Researcher: This site mixes exposed hydrophobic side chains with charged and polar groups, so a binder must cover the first without stranding the rest away from water. The target is a phosphoribosyltransferase domain-containing protein from the Microgenomates group, and the minibinder has 92 residues.

Target sequence: MLDQKFYKLSWVKLERDCLELYSQVKDKNIDLIVSISRGGIVVARIFSDLLDNLHISQITITGYEDLKKQKKTVITEEPPTDFKNKTLLIVDEVSDTGAALDVAKKYFQKKSPKKIYTLTPYIKPHTKTIPDFWKQNIDAWIIFPYELRETARAFIKMFGGRKHAKKKLIEVGLERFEIDAII

Starting binder: NPADERMQALLEALAESGNTDPELVIALVALANGNSADKHVRVKAQFVAQKIIRAGAAKVESVLSKFKSPADREYFKELLREYREQNPEDVQ

Structure prediction before any mutation:
């Protein structure tokens, strides 16, 4: 049976992919960058530099399971910024189900912006929400370079303990110093 | 748009069918790289092309010379590069 596929994303690839996306965004007159936290923070910081936009607003959107194991997506923290008549770039790292992006879009549409653009460097093939700008469709669990401990915790749960998780982390390409720091 | 919805459904059915005919990639790339289809249709066409590549990258690479559009050929080469990046132990 098909096993869960993993893809360890490097810092270099993330930077390169964002530079390629910048060529599509640079002429859109972006006034404000909005990070969907936590996933979008690194991408937002990269685009803050590339677009010379010093202000990054943040919206926190969290998934959870209710008592019936149904997944919910909710806003847990809202930005205080005035978005009226502004061109927004809403960023996240990946559009997986599309739920977080949809929630963010609906929230900001109510703030009377001039224009909303969305960007995620990566998308999953099953996403119901394709951003305006994206680089690559990746059909795997993406291990982002800033998510090492989150990955280790997930692997401990998924593979039945620290020993099996460590073995799998090595297989997917983490270095010894990375694993020693987080497991 | 009903036509776009029907195309998405067709592409989903194609993905589920297990059809791995390498020559389908030519049409799928033309659809994915074109400007005339809805973005959801283009993404699904790309996904189906990627599934076919995963089923046999070396076999699918043989159709490279059959692309008439230079732009589509480069698009296909990028899909192959992305696959190999994600599957470094896959030999030709």
């Amino acid at each position: 049976m098909l096993d869960q596929k993993f893809y360890k994303l490097s810092w270099v690839k993330l930077e390169r992919d964002c530079l390629e996306l910048y060529s599509q965004v640079k002429d859109k007159n972006i006034d404000l960058i909005v990070s969907i936290s936590r996933g979008g923070i690194v991408v937002a910081r990269i685009f803050s530099d590339l677009l010379d936009n010093l202000h990054i607003s943040q919206i926190t959107i969290t998934g959870y399971e209710d008592l019936k194991k149904q997944k919910k997506t909710v806003i847990t923290e809202e930005p205080p910024t005035d978005f009226k008549n502004k061109t927004l770039l809403i960023v996240d790292e990946v559009s997986d189900t599309g739920a977080a992006l949809d929630v963010a879009k609906k929230y900001f549409q109510k703030k009377s912006p001039k224009k909303i653009y969305t960007l995620t460097p990566y998308i999953k093939p099953h996403t119901k929400t394709i951003p305006d700008f994206w680089k690559q469709n990746i059909d795997a669990w993406i291990i982002f370079p800033y998510e090492l401990r989150e990955t280790a915790r997930a692997f401990i749960k998924m593979f039945g303990g620290r020993k099996h998780a460590k073995k799998k982390l090595i297989e997917v390409g983490l270095e010894r110093f990375e694993i020693d720091a987080i497991i | 748009n009903p036509a776009d919805e029907r195309m998405q459904a067709l592409l989903e059915a194609l993905a589920e069918s297990g059809n791995t005919d390498p020559e389908l990639v030519i049409a799928l790339v033309a659809l994915a790289n074109g400007n005339s289809a809805d973005k959801h249709v283009r993404v699904k066409a790309q996904f189906v092309a990627q599934k076919i590549i995963r089923a046999g990258a070396a076999k699918v690479e043989s159709v490279l010379s059959k692309f008439k559009s230079p732009a589509d050929r480069e698009y296909f080469k990028e899909l192959l590069r992305e696959y190999r990046e994600q599957n470094p132990e896959d030999v030709q």

Modeller: All the structures and binding outcomes here are computed, and none is measured. The binder meets the target mainly through helices 3 and 5. Each design adds substitutions to the running best, initially the starting binder, and is compared with it.

Researcher: With N19Y/F47H/S69D/E78Q in the binder, what outcome would you anticipate?

Modeller: Essentially no change in predicted binding, so none is kept. H47 rests against target P125 and D139 as the phenylalanine does. Q78 gives up a salt bridge and only grazes target K135, while loop positions 19 and 69 make no lasting contact.

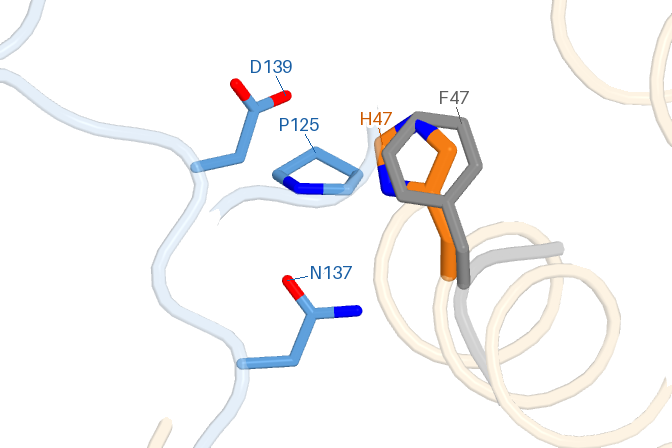
F47H beside target P125, N137 and D139, with the old side chain gray, the new one orange and target residues blue. Each close-up shows one of several predicted models, with close polar atoms joined by dashes; only those that persist from model to model count as bonds in the text.

Researcher: Does K39F/Q46F/R54Y/E85L still hold onto the target as well?

Modeller: No, it is predicted to hold less well, with no reliable pose. It removes the salt bridges from K39, R54 and E85 to target D132, D139 and K13, respectively, and replaces Q46 against target W134. Trading charge pairs for hydrophobic bulk may be the cost, though no substitution is isolated.

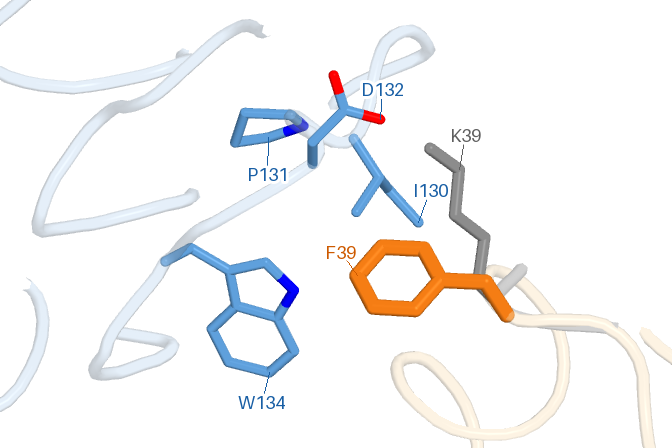
K39F, overlaid on the earlier pose, near target I130, D132 and W134.

Researcher: Does E82L improve binding?

Modeller: No, predicted binding is far worse. E82, on helix 5, pairs with target K135 and lies against Q136, whereas the leucine variant cannot be placed with confidence. A wholly nonpolar side chain may suit these polar neighbours poorly.

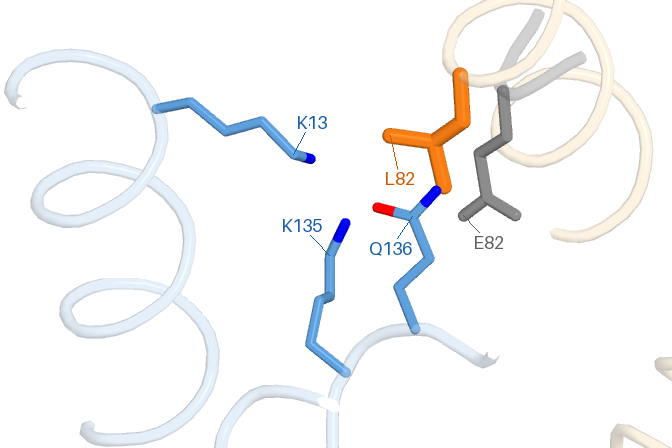
E82L near target K13, K135 and Q136.

Researcher: Is N87Q predicted to strengthen or weaken binding?

Modeller: Neither, so N87 stays. The longer amide loses this loop position's hydrogen bond to target K5, while binder Q46 gains one to target N137. The two changes may offset each other.

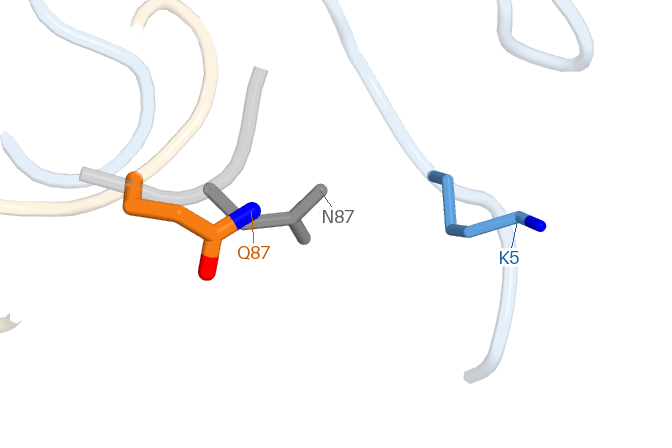
N87Q beside target K5.

Researcher: Does Q46D gain or lose affinity compared with the running best?

Modeller: It gains predicted affinity and becomes the running best. On helix 3, glutamine leans on target W134, whereas aspartate hydrogen-bonds to target N137. The short carboxylate seems well placed to accept that bond, apparently outweighing the loss of K39's hydrogen bond to the target I130 backbone and of E85's packing against target K13.

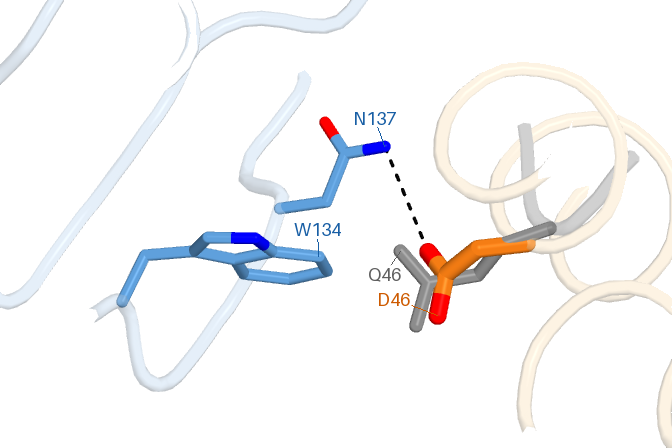
Q46D with target W134 and N137.

Researcher: Is K39E/Q50M/R81D/E85S worth synthesizing for tighter binding?

Modeller: No, it is expected to bind far worse, and its pose is uncertain. K39E puts a negative charge by target D132, Q50M removes the amide that bonds to the target N137 backbone, and E85S forfeits salt bridges to target K13 and R16. Removing R81 from a positive patch of the target seems insufficient compensation.

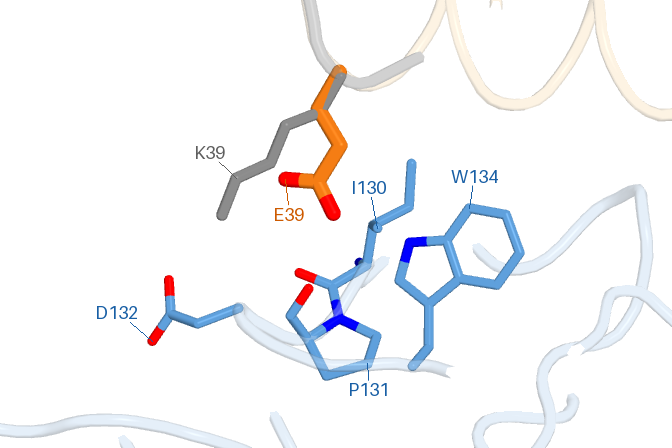
K39E, overlaid on the earlier pose, near target I130, D132 and W134.

Researcher: What would you anticipate from H40Y/Q50N?

Modeller: A decline in predicted binding. Y40 still touches target I130 and now hydrogen-bonds to the backbone of target K128. But N50 loses the bond to the target N137 backbone, and binder D46 lets go of N137 too. Asparagine, one carbon shorter than glutamine, may lack the reach, though the tyrosine could contribute.

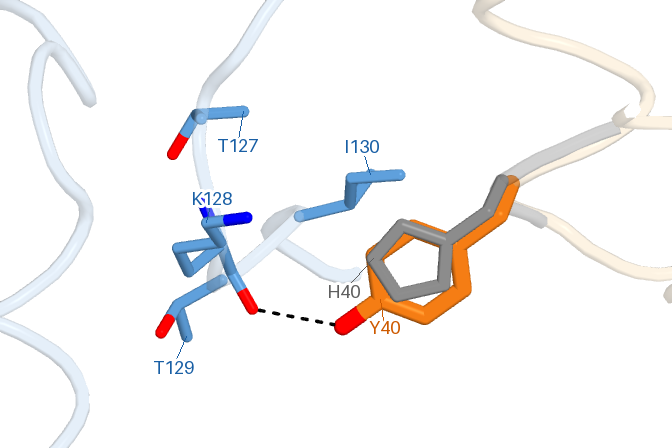
H40Y alongside target T127, K128, T129 and I130.

Researcher: Does E82Y hold on as well as before?

Modeller: Yes, about as well in the prediction, so E82 stays. Tyrosine exchanges the salt bridge to target K135 for packing against that lysine, and still touches target Q136. The charge pair therefore looks dispensable, and a ring with a polar tip may offer something leucine cannot.

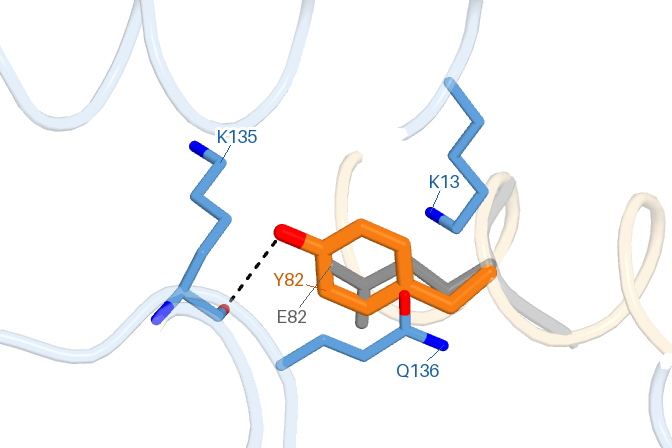
E82Y near target K13, K135 and Q136.

Researcher: Does V43Y improve binding?

Modeller: No, it makes modelled binding much worse, leaving no dependable pose. V43, on helix 3, nestles among target I123, I130 and W134. That hydrophobic patch probably has room for a small branched side chain but not a phenol ring.

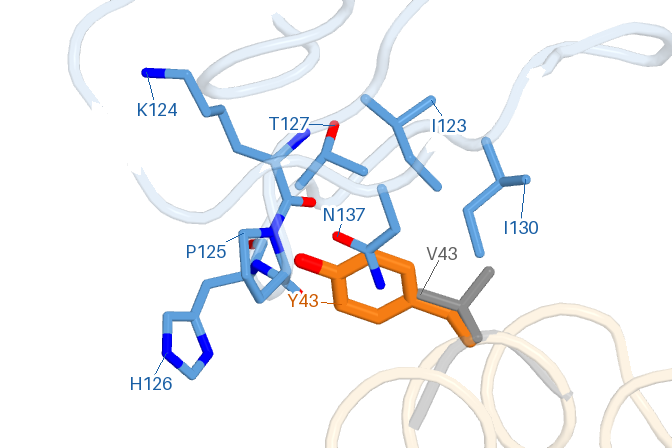
V43Y, overlaid on the earlier pose, among target I123, P125, I130 and N137.

Researcher: Is V43Y/F47Y/Q50M/Q86A predicted to strengthen or weaken binding?

Modeller: To weaken it greatly, with no trustworthy placement. The substitutions touch V43's hydrophobic patch, F47's contact with target P125 and D139, Q50's bond to target N137 and Q86's contact with target Y7. V43Y alone causes a large drop, so this says little about the others.

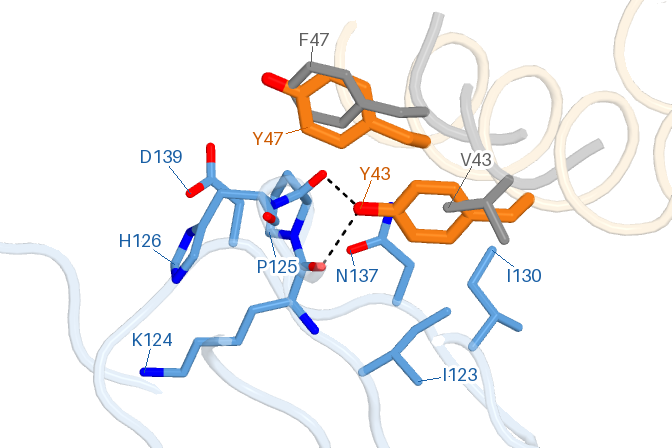
V43Y/F47Y near target I123, P125, I130 and D139.

Researcher: Does K39I/H40Q/V43F/E85Y gain or lose affinity?

Modeller: It loses a great deal of predicted affinity, and its new contacts cannot be read reliably. The salt bridges of K39 and E85 are removed, as is H40's ring against target K128 and I130. Another aromatic at binder position 43 fits the crowding explanation without proving it.

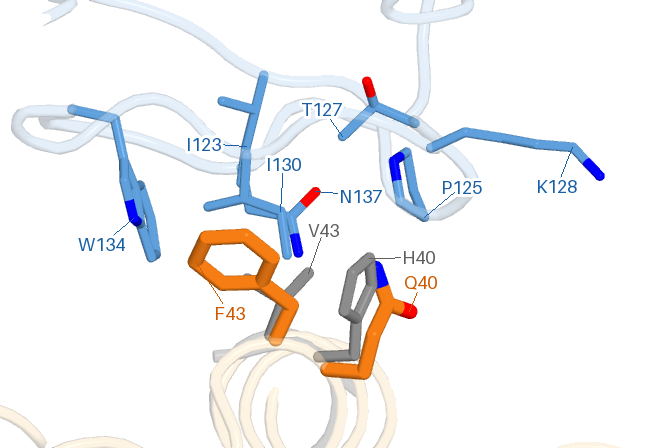
H40Q/V43F, overlaid on the earlier pose, near target I123, K128, I130 and W134.

Researcher: Is K39H/F47I/Q50N/E85D worth making for tighter binding?

Modeller: No, computed binding is far worse, with no settled pose. Histidine is mostly neutral, so it is a weaker partner for target D132, and isoleucine removes the ring against target P125. N50 may fall short of target N137, and D85 of target K13 and R16. Any of these could matter.

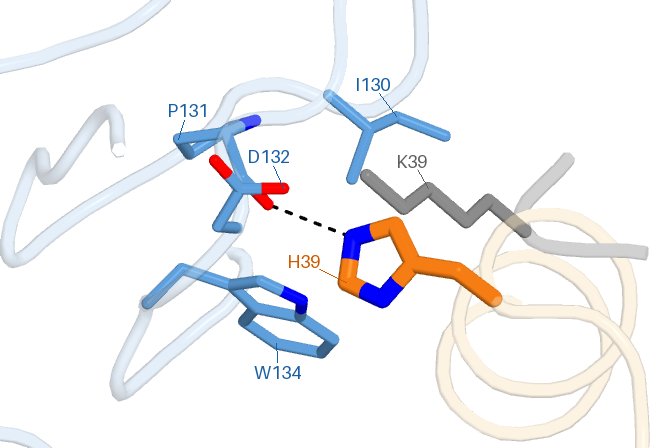
K39H near target I130, D132 and W134.

Researcher: What outcome would you expect from G34D/F47H?

Modeller: A predicted improvement, and both join the running best. H47 keeps phenylalanine's contacts with target P125 and D139, and binder V43 now reaches P125 too. Loop position 34 has no stable contact before or after. Histidine may suit the nearby carboxylate, but F47H also appears in the neutral first design, so it cannot simply take the credit.

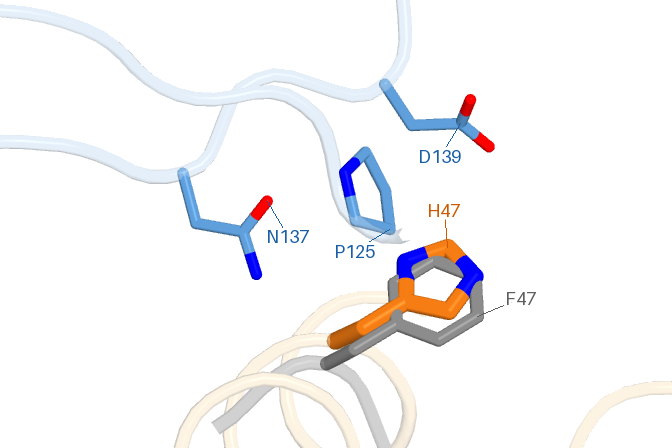
F47H beside target P125, N137 and D139.

Researcher: Does K39R/Q50T/E82M/Q86I still hold on as well?

Modeller: No, it is predicted to hold far less well, and the binder shifts. R39 keeps the salt bridge to target D132. M82 loses the one to target K135 but adds packing against Y7 and I138, while I86 spreads from target Y7 to K5 and A140. New salt bridges form elsewhere, yet T50 and the V43 backbone both lose hydrogen bonds to target N137. The added contacts apparently cannot replace that anchoring of helix 3.

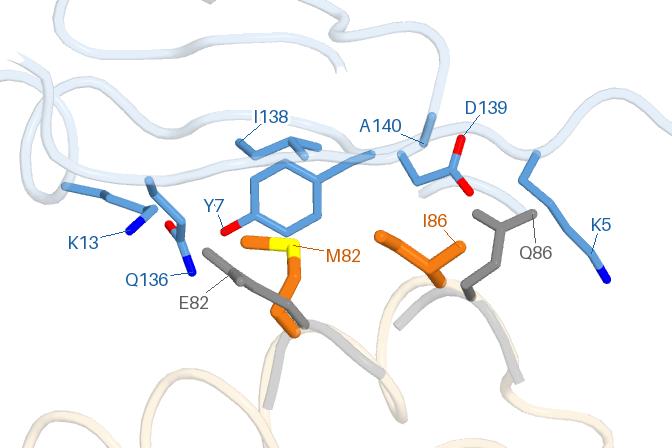
E82M/Q86I, with the old binder laid onto the new pose, near target K5, Y7, Q136 and I138.

Researcher: Does D46W/E82L improve binding?

Modeller: No, predicted binding falls sharply, and no convincing pose emerges. Bulky tryptophan replaces the carboxylate that bonds to target N137, and leucine replaces the partner of target K135. Since E82L is very damaging alone, tryptophan's share is unknown.

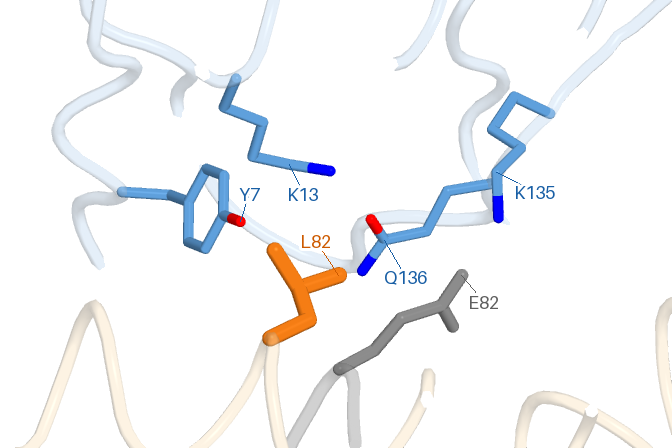
E82L among target Y7, K13, K135 and Q136.

Researcher: Is N35D/V48A/E82D/Q86M predicted to strengthen or weaken binding?

Modeller: To strengthen it, and all four are carried forward. M86 keeps the contact with target Y7, adds I138 and bonds through its backbone to target K5. Flexible, nonpolar methionine plausibly suits that surface. D82 stays against target Q136 without the K135 salt bridge, and positions 35 and 48 remain out of steady contact. Binder K44, H47 and N87 gain hydrogen bonds to the target's P125 backbone, D139 and K5, respectively. The gain belongs to the whole set.

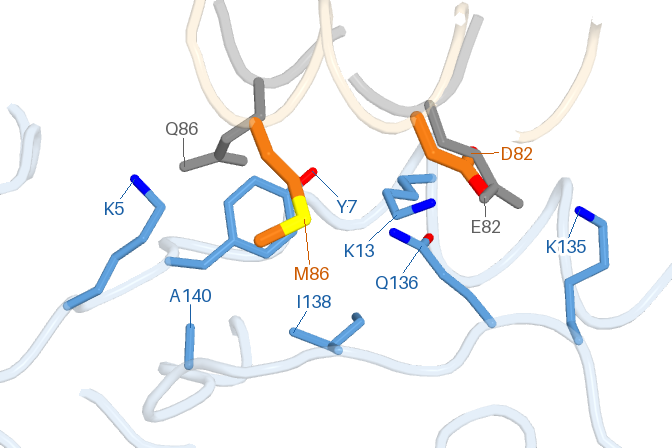
E82D/Q86M near target K5, Y7, K135, Q136 and I138.

Researcher: Does T20D/I26L/A58K/E78Q gain or lose affinity?

Modeller: It gains modelled affinity and becomes the running best. Binder positions 20, 26 and 58 have no persistent target contact either way. Binder E78 pairs with target K135 but also sits near target E20, so neutral glutamine, which only brushes K135, may relieve repulsion. However, E78Q is also in the neutral first design, and the contacts leave the cause open.

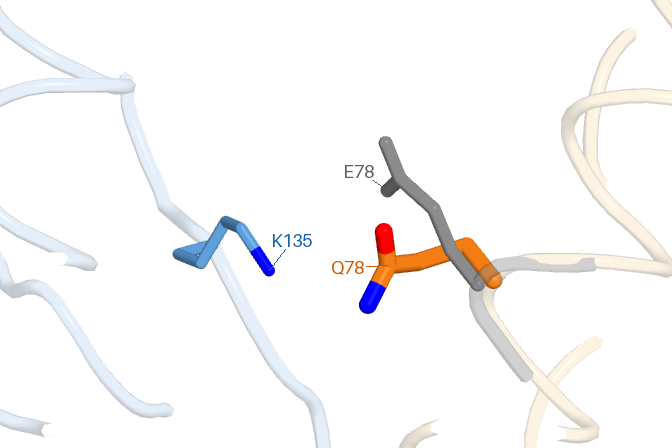
E78Q beside target K135.

Researcher: Is Q50T/R54D worth synthesizing for tighter binding?

Modeller: No, it is expected to bind worse. D54 removes a positive charge near target K5 but finds no partner, and T50 loses the bond to the target N137 backbone. Binder V43 also slips off target P125, although D82 gains a salt bridge to target K135. Losing glutamine's reach is again a plausible cause.

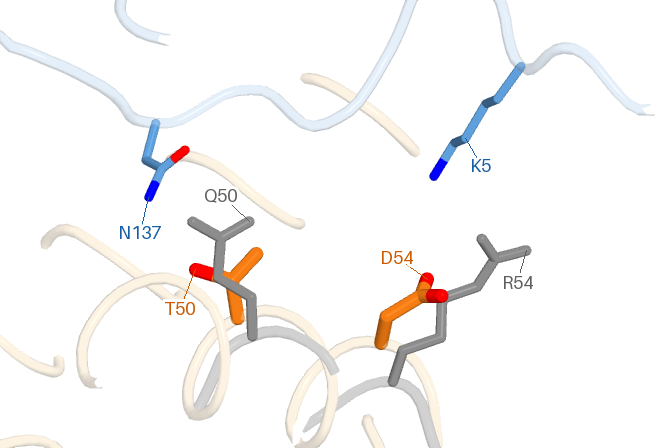
Q50T/R54D near target K5 and N137.

Researcher: Which design is best overall?

Modeller: The one carrying T20D/I26L/G34D/N35D/Q46D/F47H/V48A/A58K/E78Q/E82D/Q86M. It is predicted to bind far better than the starting binder, with a confidently modelled interface.

Final sequence: NPADERMQALLEALAESGNDDPELVLALVALANDDSADKHVRVKADHAAQKIIRAGAKKVESVLSKFKSPADREYFKQLLRDYREMNPEDVQ

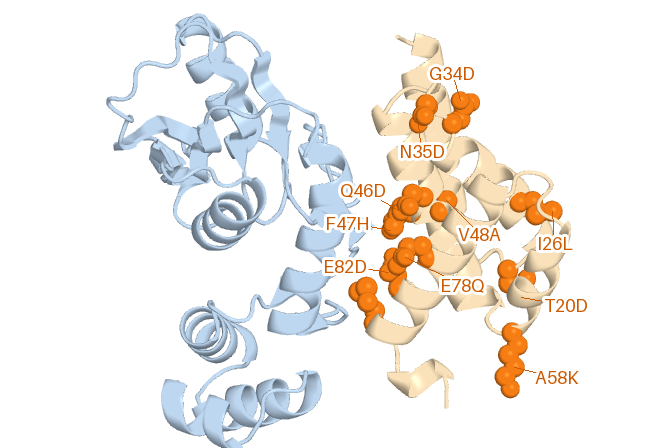
The whole final complex, with the target pale blue, the binder pale orange and side chains that differ from the start as orange spheres.

Researcher: What does this target want from a binder?

Modeller: On helix 3, the predictions favor a small hydrophobic residue at 43, against target I123, P125 and I130, and hydrogen bonds to target N137 from a short aspartate at 46 and a longer glutamine at 50. Every design replacing Q50 fares worse, although none changes it alone. A ring at 47 covers target P125, and histidine there can also bond to D139. Nearby, H40 lies against target K128 and I130, and K39 pairs with target D132.

On helix 5, they favor glutamate at 85 facing target K13 and R16, a side chain with a polar group at 82 beside target Q136, and, as part of a combined change, methionine at 86 against target Y7 and I138. They argue most directly against tyrosine at 43 and leucine at 82. From combined substitutions only, they also discourage phenylalanine at 43, shortening Q50 and removing the charges of K39 and E85.